# Sixteen-odd side chains and one carrier domain: a walk through a computed design run

The target was a carrier domain-containing protein from Lachnospiraceae.

Target sequence: MRKSDIVEEIVVLLKNKFGVQSKDIGHISLLDPEIGMLPRDLFTLFFDLQKKYGIKFVESDVIDKRFDYFNELTEIVYQKIKEKNS

Starting binder, the first incumbent: MSEDDEEVTEEDFENFEKELNELEKEFKSGKRDKEFLKKYKKLKKFRKKVVRQALNLDEDEDPSKIYRYGMAFKEYFRDLREIEEYLEEEKKR

Computed backbone of the complex, before any changes:
């Protein structure tokens, strides 16, 4: 699975389930009021991504990374998928 | 010791918010003494506990509990992350 496929799938998920339609969403937190994602939506997103890709997020993904930024989140997911498939 | 396994309460989150607000004021005033570092380490330990518990939540958890953990990610952990990043840059100088 290519990273670009994952990016597209997450964009679609954000738009369709969470109402995120901002152009250029990688520059600010998904939780920023301009984007409008609720705190509970972030947890739902994590659960959905874990189920969709068969991956598990850990503490370092949240503490040591900017998990709430789209570009960082997609990179985390991509790396987790690569680790699972290796 | 087994404190790390106890569920974080609403009172714990309220205390964390107060302590973080105090830490931010001290940080901006330039305080870097032993007491400041003790508070900073305490808040980092709490953050780790909350993140661990949040990652073990189910979708079926009580909505108010999910909201409390989500608010901690949005408002409190971002502020602590900013302080942490600044302190790391100071060490490099």

Every structure here was computed, and every effect on binding I report comes from a computed score of the interface; nothing was measured at the bench.

1. The first step made two swaps in the binder, p.Leu55Lys and p.Glu59His. According to the prediction, the p.Leu55Lys/p.Glu59His variant bound the target worse than the incumbent, which therefore stayed in place. In the incumbent, binder Leu55, on helix 2, lay against target Phe57, Val58 and Glu59. Binder Glu59, in the loop after that helix, rested on target Phe47 and formed a salt bridge with target Lys51, though it also sat near the like-charged Asp48. The new side chains could not be placed reliably. Lysine probably suited the greasy Phe57 and Val58 less well than leucine did, but the two swaps were never separated.

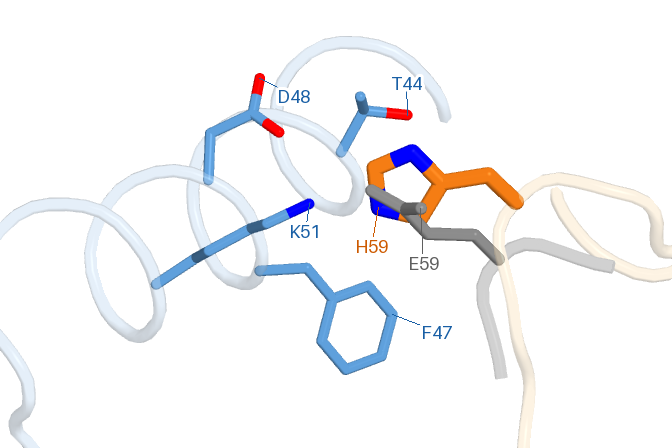
Close-up of p.Glu59His, with the old side chain in gray, the new one in orange, and target residues Thr44, Phe47, Asp48 and Lys51 in blue. In every panel, a dashed line is a polar contact in that particular model; the text goes by what most predictions agree on, which may be fewer bonds.

2. The next step combined p.Leu57Tyr, p.Phe73Gln and p.Arg81Gln. All told, this triple variant was predicted to bind the target more weakly, and the incumbent was kept. Binder Leu57 had only grazed target Phe43 and Phe47. Binder Phe73, on helix 3, had sat against target Phe43, Val62 and Phe67, while binder Arg81 had bridged to target Asp68 despite having Arg66 nearby. None of the replacements had a trustworthy modelled position. A likely contributor was glutamine at 73, a polar, non-aromatic side chain facing a largely hydrophobic patch.

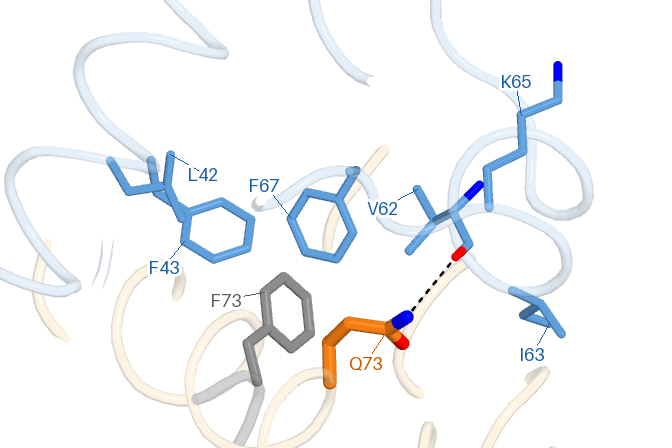
Close-up of p.Phe73Gln, with target residues Leu42, Phe43, Val62, Ile63, Lys65 and Phe67.

3. Step three brought p.Val51Ser, p.Leu57Met and p.Gly70Glu together. Once these swaps were in the sequence, predicted affinity was lower, so none was carried forward. Binder Val51, on helix 2, had nestled against target Glu59, Val62 and Ile63. Binder Leu57 and Gly70 had made only slight contact, the first with target Phe43 and Phe47, the second with Pro39 and Phe43. The variant's contacts could not be read with confidence. Serine is smaller and more polar than valine, so it may have given up hydrophobic contact with Val62 and Ile63.

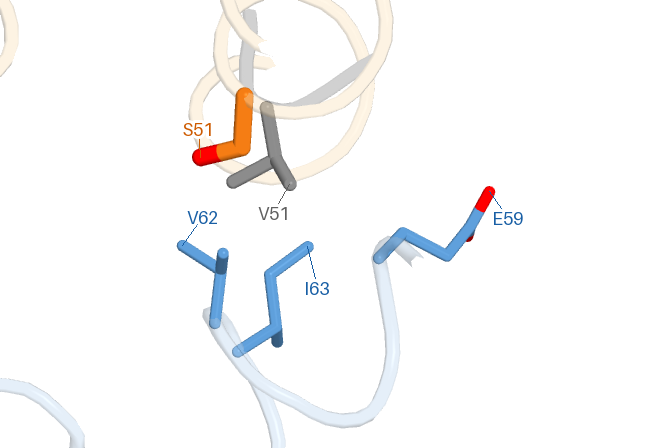
Close-up of p.Val51Ser, with target residues Glu59, Val62 and Ile63.

4. Here the swaps were p.Glu59Gln and p.Gly70Asp. According to the prediction, the p.Glu59Gln/p.Gly70Asp variant bound the target worse than the incumbent, and the incumbent stood. Position 59 of the binder again had a salt bridge with target Lys51 and contact with Phe47 at stake; position 70 had only its light touch on Pro39 and Phe43. The model did not settle where either new side chain went. Glutamine is close to glutamate in size but carries no charge, so it could not have kept the salt bridge, which may be part of the answer.

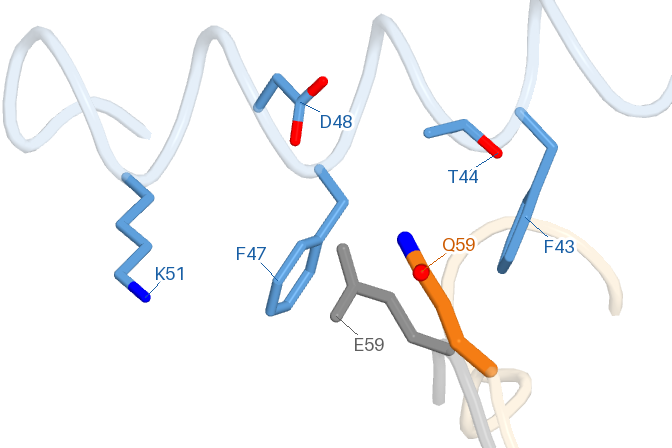
Close-up of p.Glu59Gln, with target residues Phe43, Thr44, Phe47, Asp48 and Lys51.

5. The same two positions came up again, now as p.Glu59Arg and p.Gly70Ala. All told, the p.Glu59Arg/p.Gly70Ala variant was predicted to bind the target more weakly, and it was set aside. The incumbent's contacts were those just described, and the replacements' contacts were again unclear. Arginine reversed the charge at binder position 59, probably trading attraction to target Lys51 for repulsion, whatever it might have gained from nearby Asp48. The part played by alanine at 70 could not be separated out.

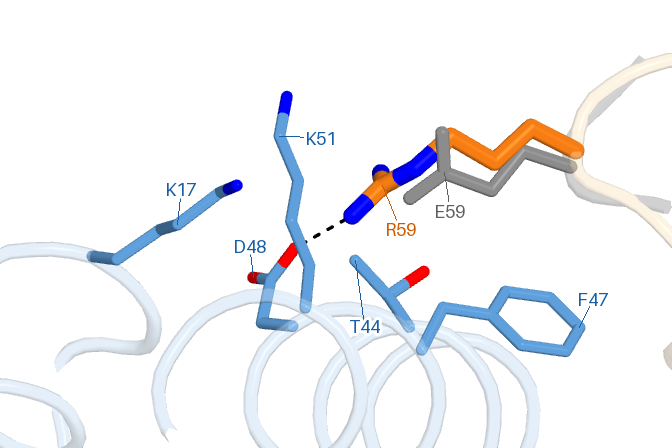
Close-up of p.Glu59Arg, with target residues Lys17, Thr44, Phe47, Asp48 and Lys51.

6. This step carried p.Val51Ser, p.Tyr69Ala and p.Arg81Glu. Once they were in the sequence, predicted affinity was lower, and the incumbent remained. Three contact points changed at once: binder Val51 against target Glu59, Val62 and Ile63; binder Tyr69 against Phe43; and binder Arg81 in its salt bridge with Asp68. No dependable placement emerged for the new side chains. One plausible cost was glutamate at 81, which put a negative charge where the incumbent's arginine had paired with a negative target residue.

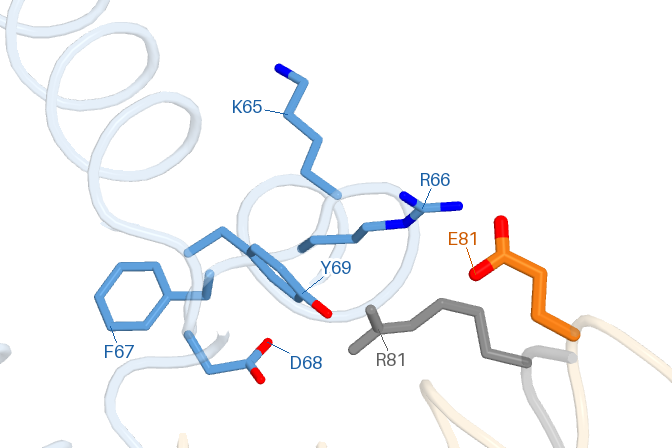
Close-up of p.Arg81Glu, with target residues Lys65, Arg66, Phe67, Asp68 and Tyr69.

7. Next came p.Arg52Lys with p.Phe73Tyr. According to the prediction, the p.Arg52Lys/p.Phe73Tyr variant bound the target better than the incumbent, and it became the new incumbent. Binder Lys52 still lay against target Glu59, as Arg52 had. Binder Tyr73 kept its contacts with Val62 and Phe67, gave up Phe43, and added Leu31, Leu42 and Asp68, with a hydrogen bond to Asp68. The likely advantage is that tyrosine kept an aromatic ring for the hydrophobic patch while adding a hydroxyl for the polar neighbor. The pair was not split, so the credit stays shared.

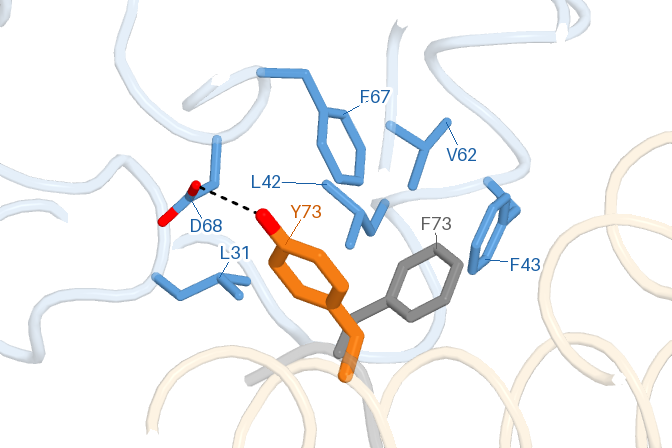
Close-up of p.Phe73Tyr, with target residues Leu31, Leu42, Phe43, Val62, Phe67 and Asp68.

8. Onto that design went p.Met1Pro and p.Tyr67Glu. All told, the p.Met1Pro/p.Tyr67Glu variant was predicted to bind the target more strongly, so both swaps were carried forward. Binder position 1 had no lasting contact with the target before or after. Binder position 67, on helix 3, lay against target Arg40 in both versions. Glutamate's negative charge probably suited that arginine, although the model showed contact there rather than a salt bridge. Meanwhile binder Tyr73 lost its contact with target Phe67.

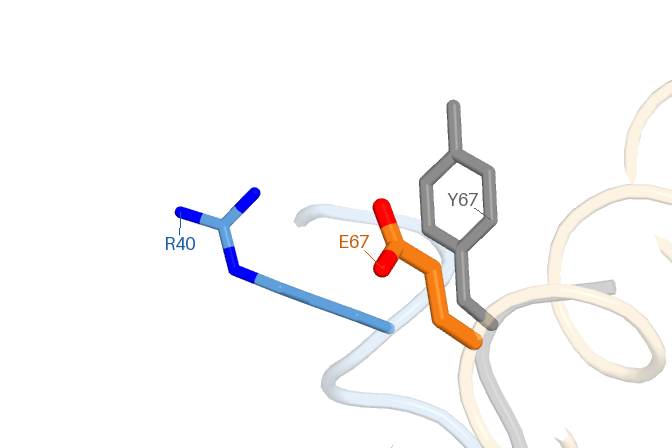
Close-up of p.Tyr67Glu, with target residue Arg40.

9. The swaps this time were p.Val8Leu and p.Leu20Ala. Once they were in the sequence, predicted affinity was far lower, and the incumbent held. Neither position touched the target in either version. Elsewhere, binder Glu67 gained a salt bridge with target Arg40 and Tyr73 regained Phe43, while Tyr69 lost Phe43 and binder Arg78 lost both a hydrogen bond to Ser29 and its contact with Leu31. That mixed ledger does not account for so large a drop.

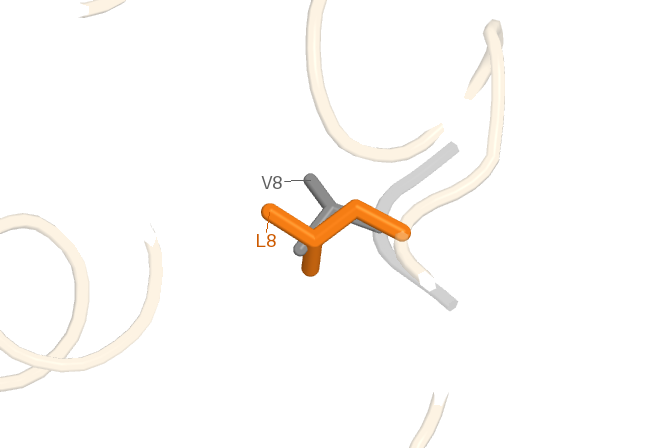
Close-up of p.Val8Leu, with no target residue close enough to be drawn.

10. p.Val8Leu returned, this time beside p.Lys49Met. According to the prediction, the p.Val8Leu/p.Lys49Met variant bound the target worse than the incumbent, which did not change. Again, both positions stayed clear of the target throughout. The one recorded difference was that binder Tyr69 no longer rested on target Phe43. Losing that aromatic contact may have hurt, but nothing shows how either swap would have caused it.

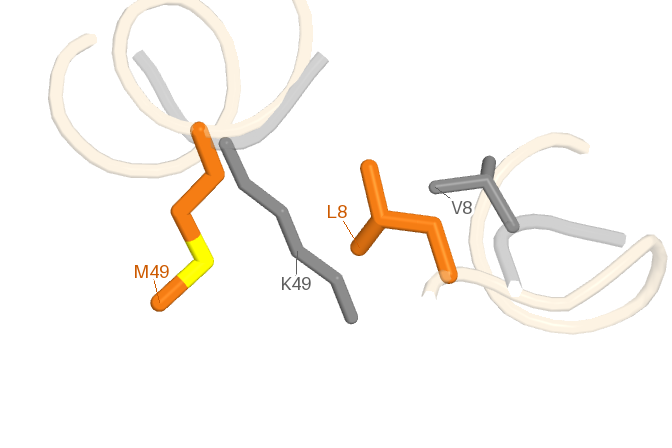
Close-up of p.Val8Leu and p.Lys49Met, with no target residue close enough to be drawn.

11. Two contact positions changed next, through p.Lys52Asn and p.Glu59Leu. All told, the p.Lys52Asn/p.Glu59Leu variant was predicted to bind the target more weakly, and it went no further. Binder Asn52 still reached target Glu59, and binder Leu59 still lay on Phe47. What vanished at 59 was the salt bridge with target Lys51, a plausible loss since leucine has no charge, even though the clash-prone neighbor Asp48 no longer faced a like charge. Tyr69 and Met71 of the binder also lost Phe43 and Pro39, while Ile66 gained Phe43 and Tyr73 gained Phe43 and Phe67.

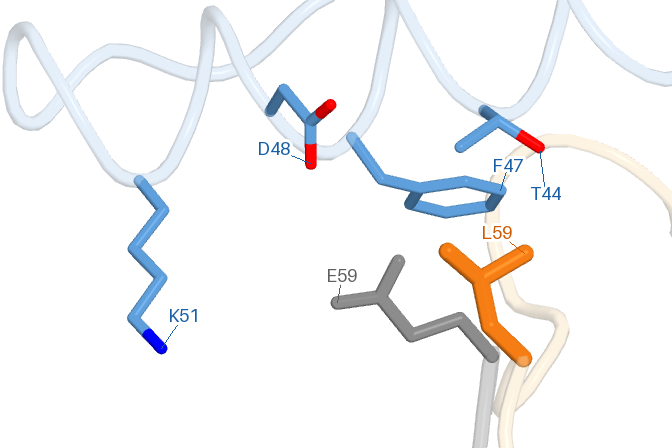
Close-up of p.Glu59Leu, with target residues Thr44, Phe47, Asp48 and Lys51.

12. This step joined p.Lys31Ala, p.Gly70Ala and p.Glu89Lys. Once they were in the sequence, predicted affinity was lower, and the incumbent was retained. Binder positions 31 and 89 made no lasting contact either way. Alanine at 70 actually sat more firmly on target Pro39 and Phe43 than glycine had. Yet binder Ala54 and Tyr69 both lost Phe43, and Met71 lost Pro39, while Tyr73 gained Phe43 and Phe67. Perhaps the added methyl group crowded its neighbors, but three swaps together leave that open.

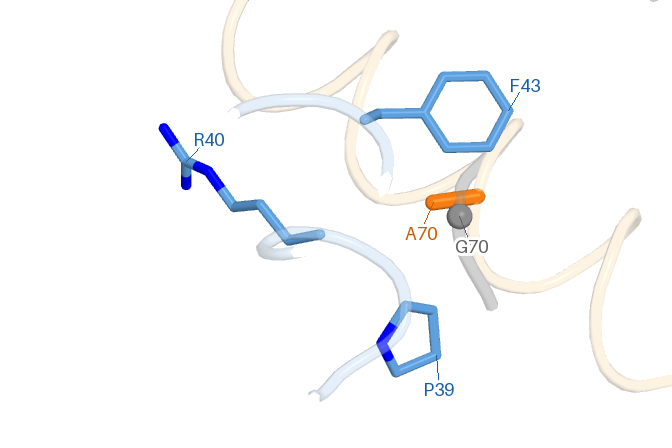
Close-up of p.Gly70Ala, with target residues Pro39, Arg40 and Phe43.

13. Helix 2 and helix 3 both changed here, with p.Val51Tyr, p.Lys52Arg and p.Arg78Ser. According to the prediction, this triple variant bound the target better than the incumbent and replaced it. Binder Tyr51 kept target Glu59, Val62 and Ile63 and added Phe43 and Phe67, probably because its larger aromatic side chain offered more surface to them. Arg52 still lay against Glu59. Ser78 gave up arginine's contacts with Ser29, Leu31 and Asp68, and binder Arg81 lost its salt bridge with Asp68. In return, the backbone of binder Leu55 hydrogen-bonded to target Lys56, and the side chain of Tyr73 to the backbone of Phe67. The gain belongs to the set, not to any one swap.

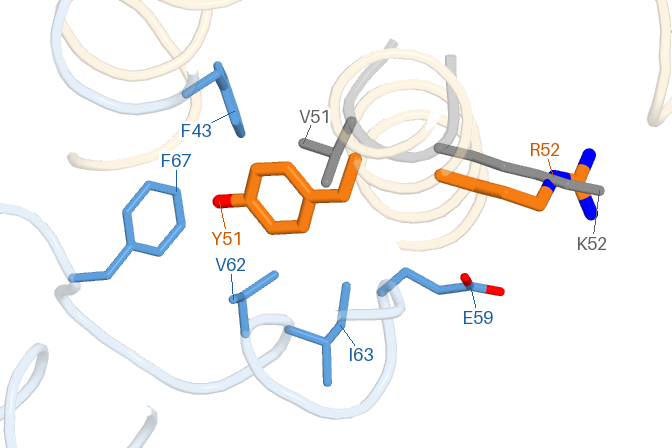
Close-up of p.Val51Tyr and p.Lys52Arg, with target residues Phe43, Glu59, Val62, Ile63 and Phe67.

14. The new tyrosine was itself changed next, in p.Tyr51Phe with p.Ala54Lys. All told, the p.Tyr51Phe/p.Ala54Lys variant was predicted to bind the target far more weakly, and the incumbent stayed. Binder Tyr51 had spanned target Phe43, Glu59, Val62, Ile63 and Phe67, and Ala54 had rested on Phe43. The variant's own contacts could not be modelled reliably. A long, charged lysine in place of small Ala54 may have fitted poorly beside Phe43, but the loss of tyrosine's hydroxyl was not tested alone.

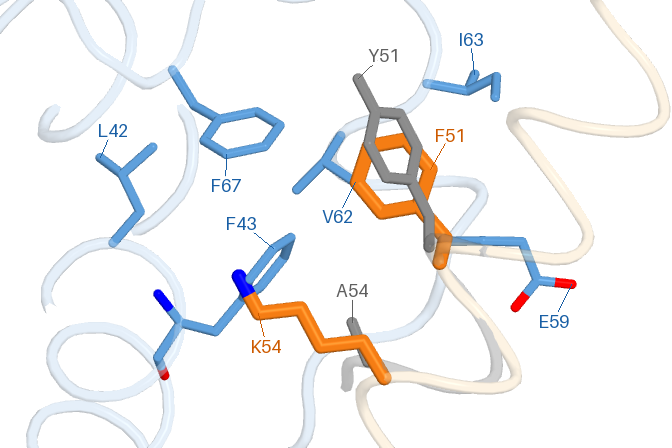
Close-up of p.Tyr51Phe and p.Ala54Lys, the variant laid onto the earlier design's pose, with target residues Leu42, Phe43, Glu59, Val62, Ile63 and Phe67.

15. At the far end of helix 3, the swaps were p.Arg81Glu and p.Glu85Ser. Once they were in the sequence, predicted affinity was far lower, and neither was kept. Binder Arg81 had hydrogen-bonded to the backbone of target Asp64 and lain against that residue; Glu81 kept only the latter contact. Binder Glu85 had formed a salt bridge with target Arg66, and Ser85 touched nothing lasting. Tyr69 also lost Phe43. The likely theme is charge: one swap set like against like, and the other removed a partner.

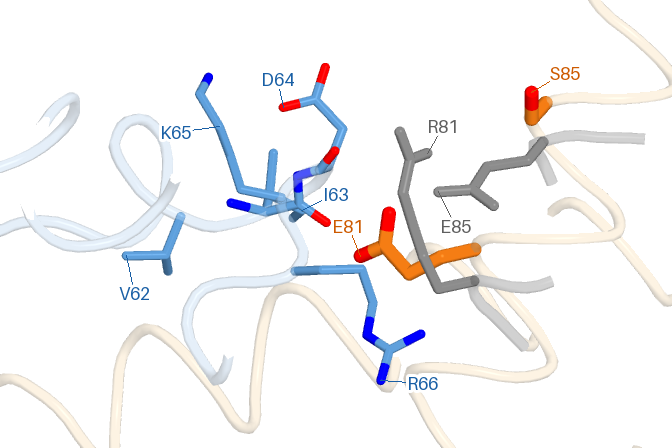
Close-up of p.Arg81Glu and p.Glu85Ser, with target residues Val62, Ile63, Asp64, Lys65 and Arg66.

16. This step paired p.Glu24Ser with p.Ser78Thr. According to the prediction, the p.Glu24Ser/p.Ser78Thr variant bound the target better than the incumbent, and both swaps were adopted. Binder position 24 had no lasting target contact before or after. Position 78 went from none to a faint brush with target Arg66. So thin a change does not explain the improvement.

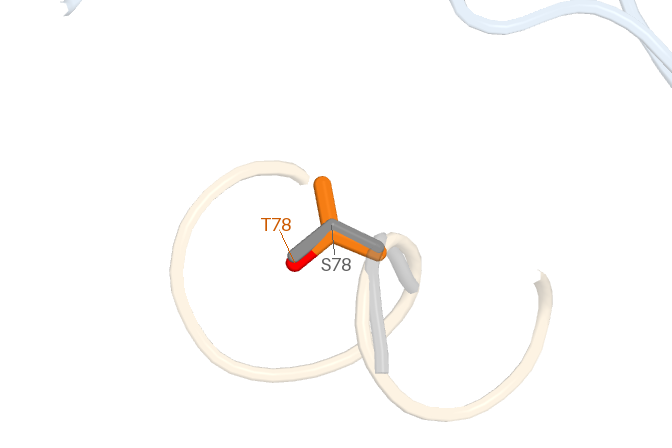
Close-up of p.Ser78Thr, with no target residue close enough to be drawn.

That left this design as the overall best, with predicted binding far stronger than the starting binder's.

Final binder: PSEDDEEVTEEDFENFEKELNELSKEFKSGKRDKEFLKKYKKLKKFRKKVYRQALNLDEDEDPSKIERYGMAYKEYFTDLREIEEYLEEEKKR

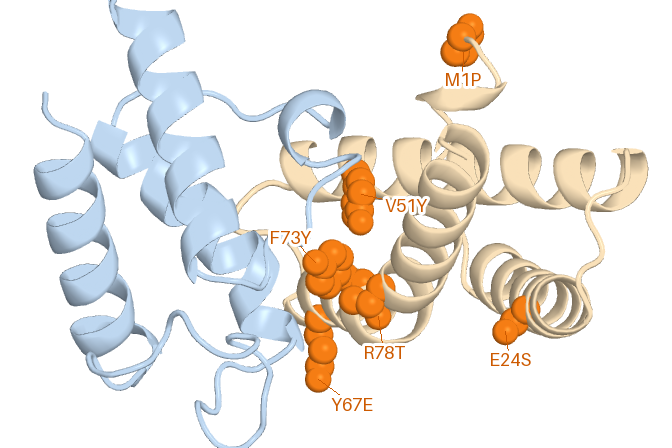
The whole final complex, with the target in pale blue, the binder in pale orange, and side chains that differ from the start shown as orange spheres.

So what does this target want from a binder? The predictions favor broad aromatic side chains at binder positions 51 and 73, set against target Phe67 and its neighbors. Tyrosine arrived in an improved design at each, whereas serine at 51 and glutamine at 73 appeared only in weaker ones. Phenylalanine at 51 remains unresolved, because it was tried only alongside lysine at 54.

Around that core, the final model keeps hydrophobic contacts from binder Leu55, Ala54, Ile66, Tyr69 and Met71. The predictions give no encouragement to lysine at 55 or 54, or to alanine at 69, though each came with other swaps.

Charge needs matching to the target's. Glutamate at binder 59 faces target Lys51, and histidine, glutamine, arginine and leucine there all came in weaker variants. Arginine at 81 and glutamate at 85 also look worth keeping, while glutamate at 67 suits target Arg40. Position 52 did well with either lysine or arginine near target Glu59; asparagine appeared only in a losing pair.

Glycine at 70 is the cautious choice, since glutamate, aspartate and alanine all featured in weaker variants, never alone. Finally, silence at the interface is no guarantee of safety: swaps at positions 8, 20 and 49 accompanied predicted losses without touching the target. The predictions favor large aromatics over the hydrophobic patch, opposite charges around it, and caution everywhere else.